Interviewer: What is the target?

Designer: TauB from Shigella flexneri, the ATP-binding protein of a taurine importer. The site is mostly loop, with a mixed aromatic and polar surface, and the binder is a nanobody.

Interviewer: The target sequence is MLQISHLYADYGGKPALEDINLTLESGELLVVLGPSGCGKTTLLNLIAGFVPYQHGSIQLAGKRIEGPGAERGVVFQNEGLLPWRNVQDNVAFGLQLAGIEKMQRLEIAHQMLKKVGLEGAEKRYIWQLSDGQRQRVGIARALAANPQLLLLDEPFGALDAFTRDQMQTLLLKLWQETGKQVLLITHDIEEAVFMATELVLLSSGPGRVLERLRLNFARRFVAGESSRSIKSDPQFIAMREYVLSRVFEQREAFS

The starting nanobody, our first parent sequence, is QVQLQESGGGLVQAGGSLRLSCAASGYTYSIVFMGWYRQAPGKEREFVAAILWDGSTEYADSVKGRFTISRDNAKNTVYLQMNSLKPEDTAVYYCAAKLRSSSSRLYWGQGTQVTVSS

Co-folded model of the target and the binder:
Amino acid sequence: MLQISHLYADYGGKPALEDINLTLESGELLVVLGPSGCGKTTLLNLIAGFVPYQHGSIQLAGKRIEGPGAERGVVFQNEGLLPWRNVQDNVAFGLQLAGIEKMQRLEIAHQMLKKVGLEGAEKRYIWQLSDGQRQRVGIARALAANPQLLLLDEPFGALDAFTRDQMQTLLLKLWQETGKQVLLITHDIEEAVFMATELVLLSSGPGRVLERLRLNFARRFVAGESSRSIKSDPQFIAMREYVLSRVFEQREAFS
Amino acid sequence: QVQLQESGGGLVQAGGSLRLSCAASGYTYSIVFMGWYRQAPGKEREFVAAILWDGSTEYADSVKGRFTISRDNAKNTVYLQMNSLKPEDTAVYYCAAKLRSSSSRLYWGQGTQVTVSS
Repeated sequence: MLQISHLYADYGGKPALEDINLTLESGELLVVLGPSGCGKTTLLNLIAGFVPYQHGSIQLAGKRIEGPGAERGVVFQNEGLLPWRNVQDNVAFGLQLAGIEKMQRLEIAHQMLKKVGLEGAEKRYIWQLSDGQRQRVGIARALAANPQLLLLDEPFGALDAFTRDQMQTLLLKLWQETGKQVLLITHDIEEAVFMATELVLLSSGPGRVLERLRLNFARRFVAGESSRSIKSDPQFIAMREYVLSRVFEQREAFS
Repeated sequence: QVQLQESGGGLVQAGGSLRLSCAASGYTYSIVFMGWYRQAPGKEREFVAAILWDGSTEYADSVKGRFTISRDNAKNTVYLQMNSLKPEDTAVYYCAAKLRSSSSRLYWGQGTQVTVSS
């Protein structure tokens, strides 16, 4: 369980987040949606332990987050892959830092690459991969250390529509298979409604929780419904339009 | 866009030390890693050291134990402390950065010359 209580944080001396209160249960997929500059990336960096916060607490499984840790895996928009390393060494990087023996960490990397559909690419370098393949390597790397929480910062924003759909369905299948908690940041409303079991809308300047929604479209997908059928469902379309209107209201009120 | 400015290069005798600096300006809060590459005359640019978003560091085997990379987050500056320098370390040293943006390109500095005399 991820628990955030009365979180306040600055960025560059300016308030970025104000009084954030959130709870995410085990096995849930939280999507954080909001306008540019609303503190989404700041929130993710605080949960990852990369930056300090001013007030409140962040706990994972009842333990306060006080810095980076292996129990939280991070996937960046541009993958964050190490260009001097091949694919398997990128996936195994966190295990190498943890002192895992070479044969064992490369076997784990192989299994993770298999899970993301990249079996056979182990010896290739990052520049030999497509954008979608690089993102799959990033996901495999984040999963290799067996984290409790997977953090994704706009993971599909650079991808074309077809590749984005493939990656969204891959992530949902991995989420079901692994049972991990997931926090995903996006500005894409349709992506947010499709993938979330919990959807949080942040206001801008500073970021505050505007609304929290419980959704089930991701669960319907992993239960066997096609993404096309779900996205054509009047219930999905109505929710997407509702979220869009809430975002427009926030932008008008802020301007 | 990020701009990288290297400094601290120069001439030093074998066994000596130099400290390189790379100051990042512009769109710096999205940096995923910063690091150093080098290029000797007639050779390809090669990796030297990097410091990643989580503070972890990595080194090429040829410099391990002699070079130390560090970062000052407040100044958006990385340093490369180069000790026990050898003539083989003679090269132009380039700072490199990768951003969390939608682009996958690396940003490069202009380079600073390091010359190690025997």

How should we read the results?

Designer: Every structure and binding verdict here comes from computation, not experiment. Numbering runs sequentially along each chain.

Interviewer: Take L52→Y in CDR2. The leucine rests against target L82 and F93.

Designer: The modelled interface deteriorates sharply, and the mutant has no reliable placement. Tyrosine may be too bulky and polar for this hydrophobic spot.

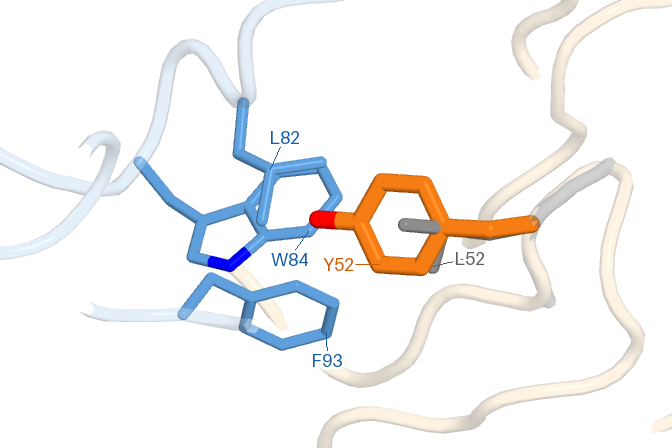
L52→Y overlaid on the parent pose by target L82, W84 and F93, with the old side chain gray, the new orange and target residues blue. Here and below, any dashes link polar atoms that lie close in one sampled model; the text goes by what most predictions agree on, which may be fewer bonds.

Interviewer: What about F33→L with L99→N? In CDR1, F33 lies against target P83 and W84, while the backbone of L99 in CDR3 hydrogen-bonds to target N78.

Designer: The pair is predicted to weaken binding, leaving the pose uncertain. Losing the aromatic ring could matter, but either mutation may be responsible.

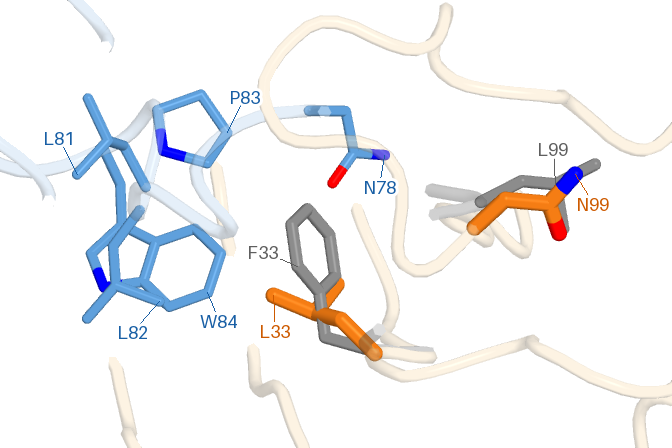
F33→L and L99→N overlaid on the parent pose near target N78, P83 and W84.

Interviewer: And W53→R with L99→Q? W53, in CDR2, contacts target F50 and F76, and L99 has that backbone bond.

Designer: This mutant is less likely to bind, by the model, and finds no dependable pose. Arginine probably suits those phenylalanines poorly, though glutamine's effect cannot be separated out.

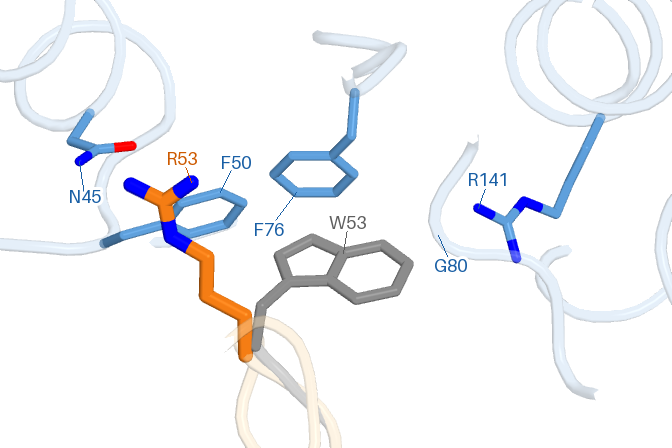
W53→R overlaid on the parent pose near target F50, F76 and R141.

Interviewer: Consider E58→S with S104→Q. E58, in CDR2, touches target W84 and R85, hydrogen-bonding to the former and forming a salt bridge with the latter. S104, in CDR3, only grazes target R134.

Designer: The modelled interaction gets weaker, with no trustworthy pose. Serine cannot form the salt bridge, a plausible but unisolated cause.

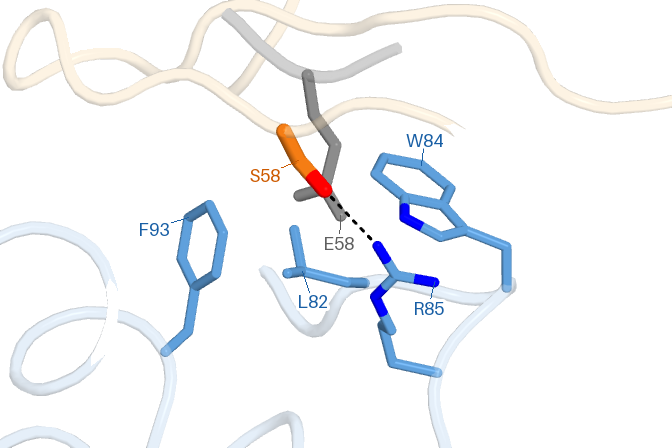
E58→S beside target L82, W84, R85 and F93.

Interviewer: How do Y29→F, R100→E and S102→R fare together? Y29, in CDR1, leans on target Y11. In CDR3, R100 contacts target F76, hydrogen-bonds to N45 and pairs with D153, while S102 brushes target Q77 and A158.

Designer: They are predicted to weaken binding greatly, and the placement becomes unreliable. Glutamate might repel target D153, but the other mutations could contribute.

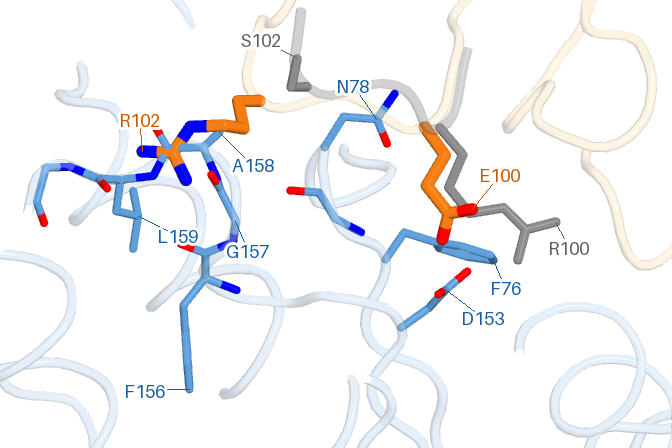
R100→E and S102→R overlaid on the parent pose near target F76, Q77, D153 and A158.

Interviewer: Suppose R100→P comes alone, replacing the arginine that meets target N45, F76 and D153.

Designer: The modelled interface deteriorates, without a convincing pose. Proline cannot supply arginine's hydrogen bond or salt bridge, which this parent may need. The starting sequence remains the parent.

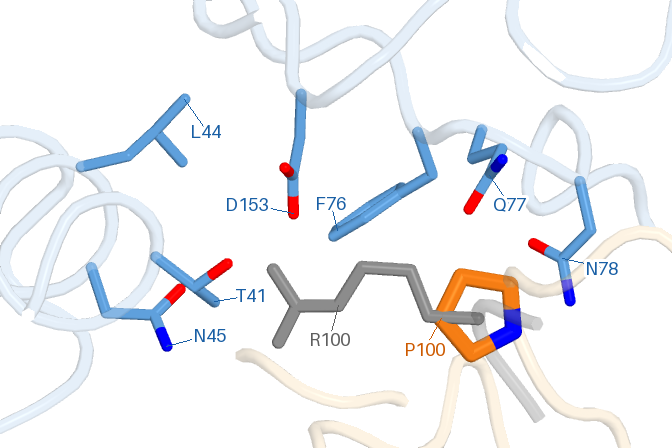
R100→P overlaid on the parent pose near target N45, F76 and D153.

Interviewer: What of D54→H with E58→D, both in CDR2? D54 touches target P68, and E58 engages target W84 and R85.

Designer: The modelled interface improves greatly, and this becomes the parent sequence. H54 still meets P68. D58 keeps the packing and hydrogen bond with W84 and the salt bridge with R85, and now contacts target F93. The shorter acid may fit more snugly, or histidine may suit proline better; neither is tested alone.

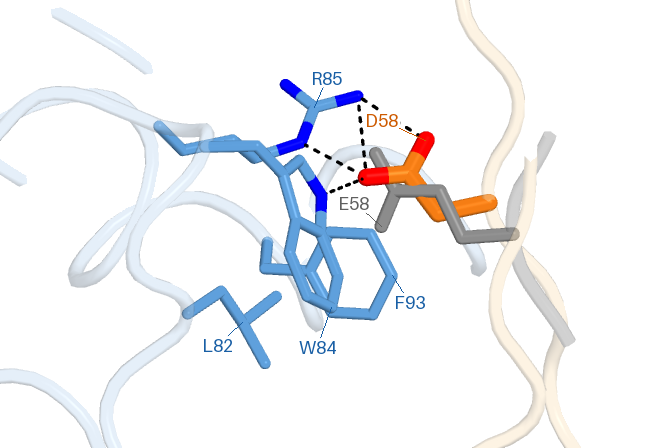
E58→D among target L82, W84, R85 and F93.

Interviewer: What does R100→P do on this parent? The arginine again meets target N45, F76 and D153.

Designer: Here it is predicted to strengthen binding, and it is carried forward. P100 retains only the F76 contact, but binder W53 gains target R141 and binder S102 settles against target Q77. Perhaps the altered CDR2 holds well enough that arginine's polar contacts become dispensable. The same mutation can have opposite effects in different parents.

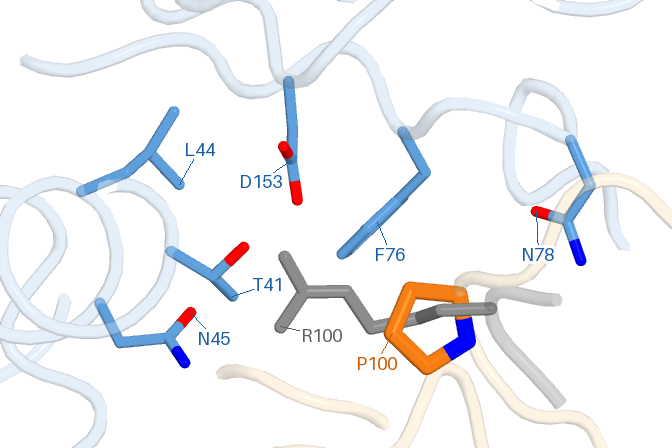
R100→P near target N45, F76 and D153.

Interviewer: Now combine Y29→K, V32→N and P100→S. Y29 contacts target Y11, V32 in CDR1 sits on target F76 and G80, and P100 also touches F76.

Designer: By the model, this mutant is far less likely to bind. The pose shifts: K29 has no stable partner, N32 only skims G80, and S100 makes a backbone hydrogen bond to target N78. Binder W53, H54 and S56 lose target R141, P68 and L97, respectively. Lost hydrophobic packing may let the nanobody slip.

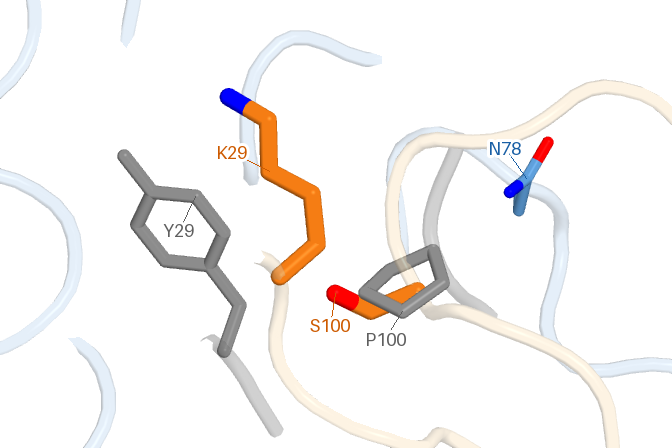
Y29→K and P100→S with target N78, the old binder overlaid on the new pose.

Interviewer: How about Y29→M with L52→R? The old residues meet target Y11 and the target's L82 and F93, respectively.

Designer: The modelled interaction gets much weaker, and no credible pose emerges. A charge against L82 and F93 is probably costly. That fits the tyrosine result at position 52, although methionine may share the blame.

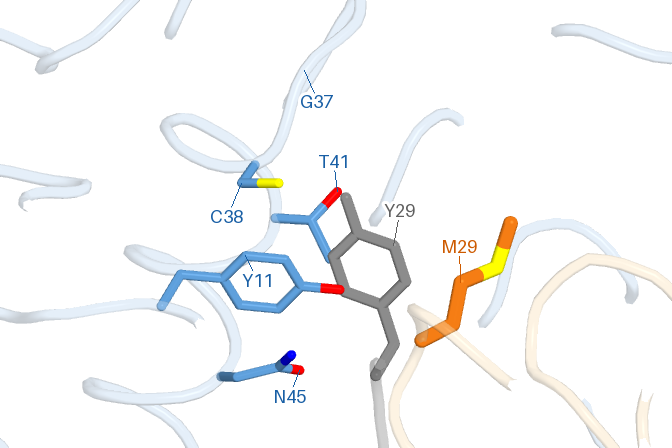
Y29→M overlaid on the parent pose near target Y11, T41 and N45.

Interviewer: And Y29→K with D58→K? Y29 touches target Y11, and D58 engages target W84, R85 and F93.

Designer: A large deterioration of the modelled interface follows, with the pose unresolved. Lysine at 58 would put like charges together at R85, a likely penalty, though it is not isolated.

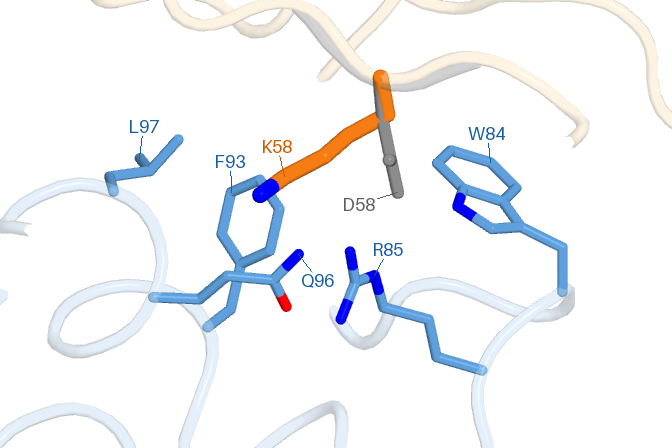
D58→K overlaid on the parent pose near target W84, R85 and F93.

Interviewer: What does Y29→K do by itself, replacing the ring that meets target Y11?

Designer: It is predicted to weaken binding. K29 finds no lasting contact, and CDR3 loosens: binder K98 loses a hydrogen bond to the backbone of target L81, L99 its bond to target N78, and S102 its contact with target Q77. The tyrosine may help steady this parent's pose.

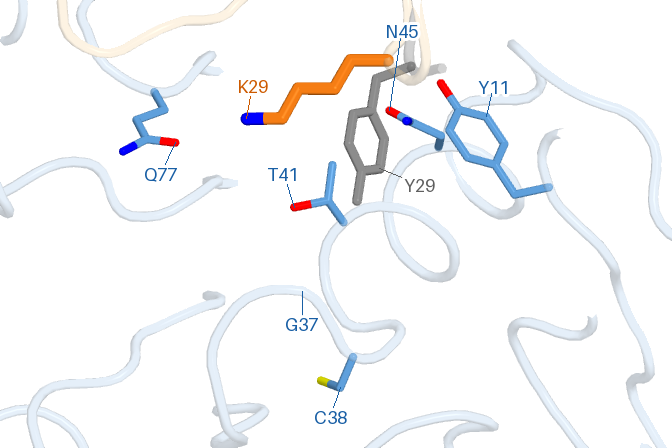
Y29→K near target Y11, T41 and N45.

Interviewer: And V32→N alone, where valine sits on target F76 and G80?

Designer: The modelled interaction becomes much weaker. N32 hardly reaches either residue. Binder Y29 picks up target V51, but binder W53 loses target R141, and the K98 bond to target L81 and the S102 contact with target Q77 disappear. A polar amide seems a poor substitute for valine on this nonpolar patch.

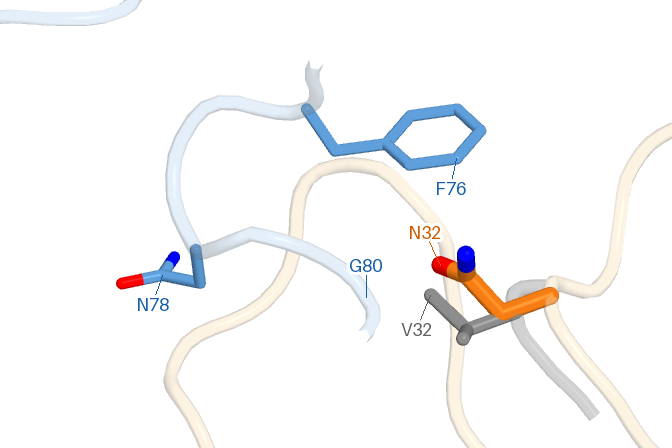
V32→N by target F76, N78 and G80.

Interviewer: Take H54→Y. The histidine lies against target P68.

Designer: The mutant is less likely to bind, by the model. Y54 keeps P68 and adds target L97, and binder Y29 gains target N45 and V51. However, binder W53 loses target R141 and S102 loses target Q77. The larger ring may nudge the nanobody away from more useful contacts.

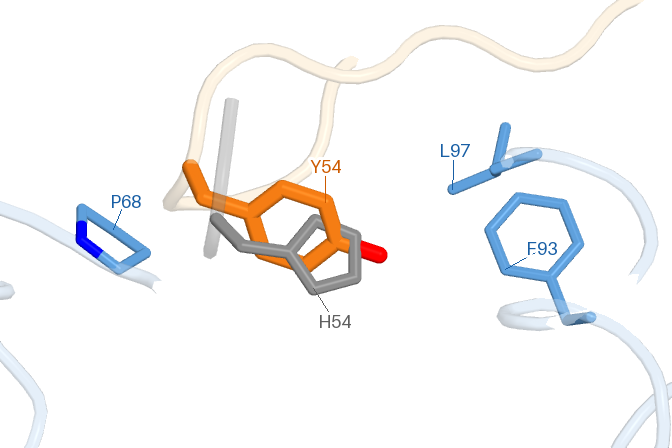
H54→Y near target P68, F93 and L97.

Interviewer: What about S102→Y, where serine contacts target Q77?

Designer: The modelled interface is about as good as before, so the parent sequence stays. Y102 retains Q77, reaches target G157 and hydrogen-bonds to target E154. There seems to be room for a ring, but the contacts do not explain why it brings no gain.

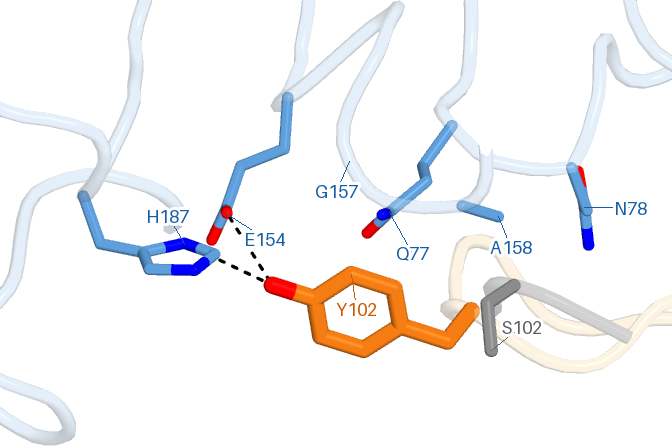
S102→Y near target Q77, E154 and G157.

Interviewer: Consider Y29→K, P100→S and S102→G. The old residues touch target Y11, F76 and Q77, respectively.

Designer: The modelled interface improves, and this mutant becomes the parent sequence. K29 still lacks a steady partner, and binder K98 loses its bond to target L81. But S100 keeps F76 and forms backbone-to-backbone hydrogen bonds with target Q77 and N78. The backbone of G102 bonds to Q77, and binder S101 now lies against that residue too. Replacing proline frees a backbone NH and glycine adds flexibility, which may let CDR3 follow the target loop. No single mutation can take the credit, and Y29→K alone was unfavorable in the model.

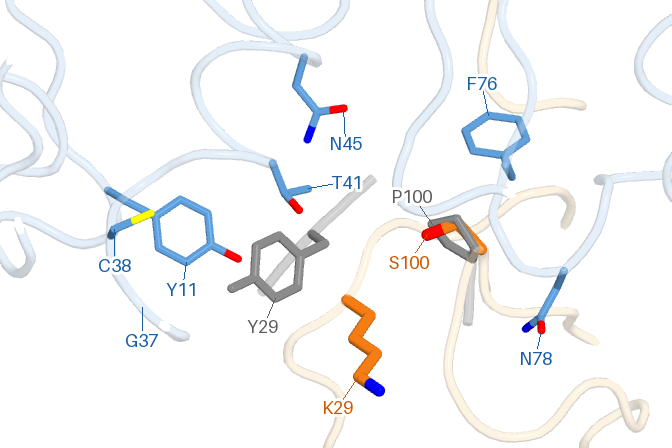
P100→S and Y29→K near target Y11, F76 and N78.

Interviewer: Which design comes out best overall?

Designer: That one, which differs from the start by Y29→K, D54→H, E58→D, R100→S and S102→G. It is far more likely to bind than the start, by the model, and its predicted interface is confident.

Its sequence is QVQLQESGGGLVQAGGSLRLSCAASGYTKSIVFMGWYRQAPGKEREFVAAILWHGSTDYADSVKGRFTISRDNAKNTVYLQMNSLKPEDTAVYYCAAKLSSGSSRLYWGQGTQVTVSS

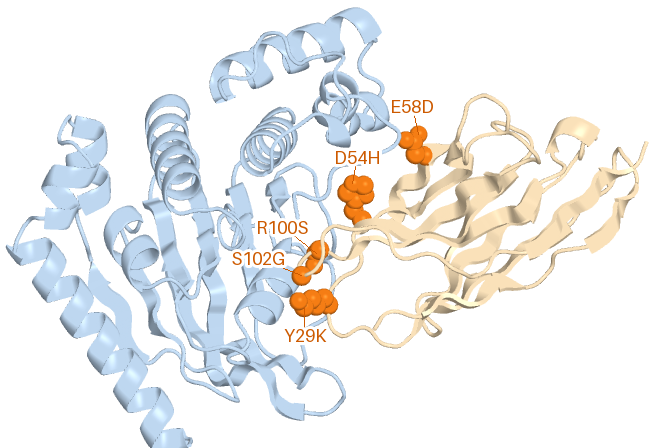
The whole final complex, with the target pale blue, the binder pale orange and side chains that differ from the start as orange spheres.

Interviewer: So what does this target want from a binder?

Designer: The predictions favor hydrophobic cover for its aromatic residues. Binder F33, A50 and framework F47 surround target W84, L52 meets target L82 and F93, and W53 spans target F50, F76 and R141. Binder V32 sits on target F76 and G80. The clearest evidence is for compact, nonpolar side chains at 32 and 52, since both positions have mutations tested alone.

Around that core, the model favors an acid at binder 58 facing target R85, best as aspartate together with histidine at 54. Binder K98 pairs with target E79, and S30 hydrogen-bonds to target N45. In CDR3, small residues at 100 to 103 accompany backbone hydrogen bonds to target Q77 and N78.

The predictions argue against asparagine at 32, bulky or charged residues at 52, tyrosine at 54 and a positive charge at 58. Positions 29 and 100 depend on the rest of the sequence, and extra contacts alone do not guarantee stronger predicted binding.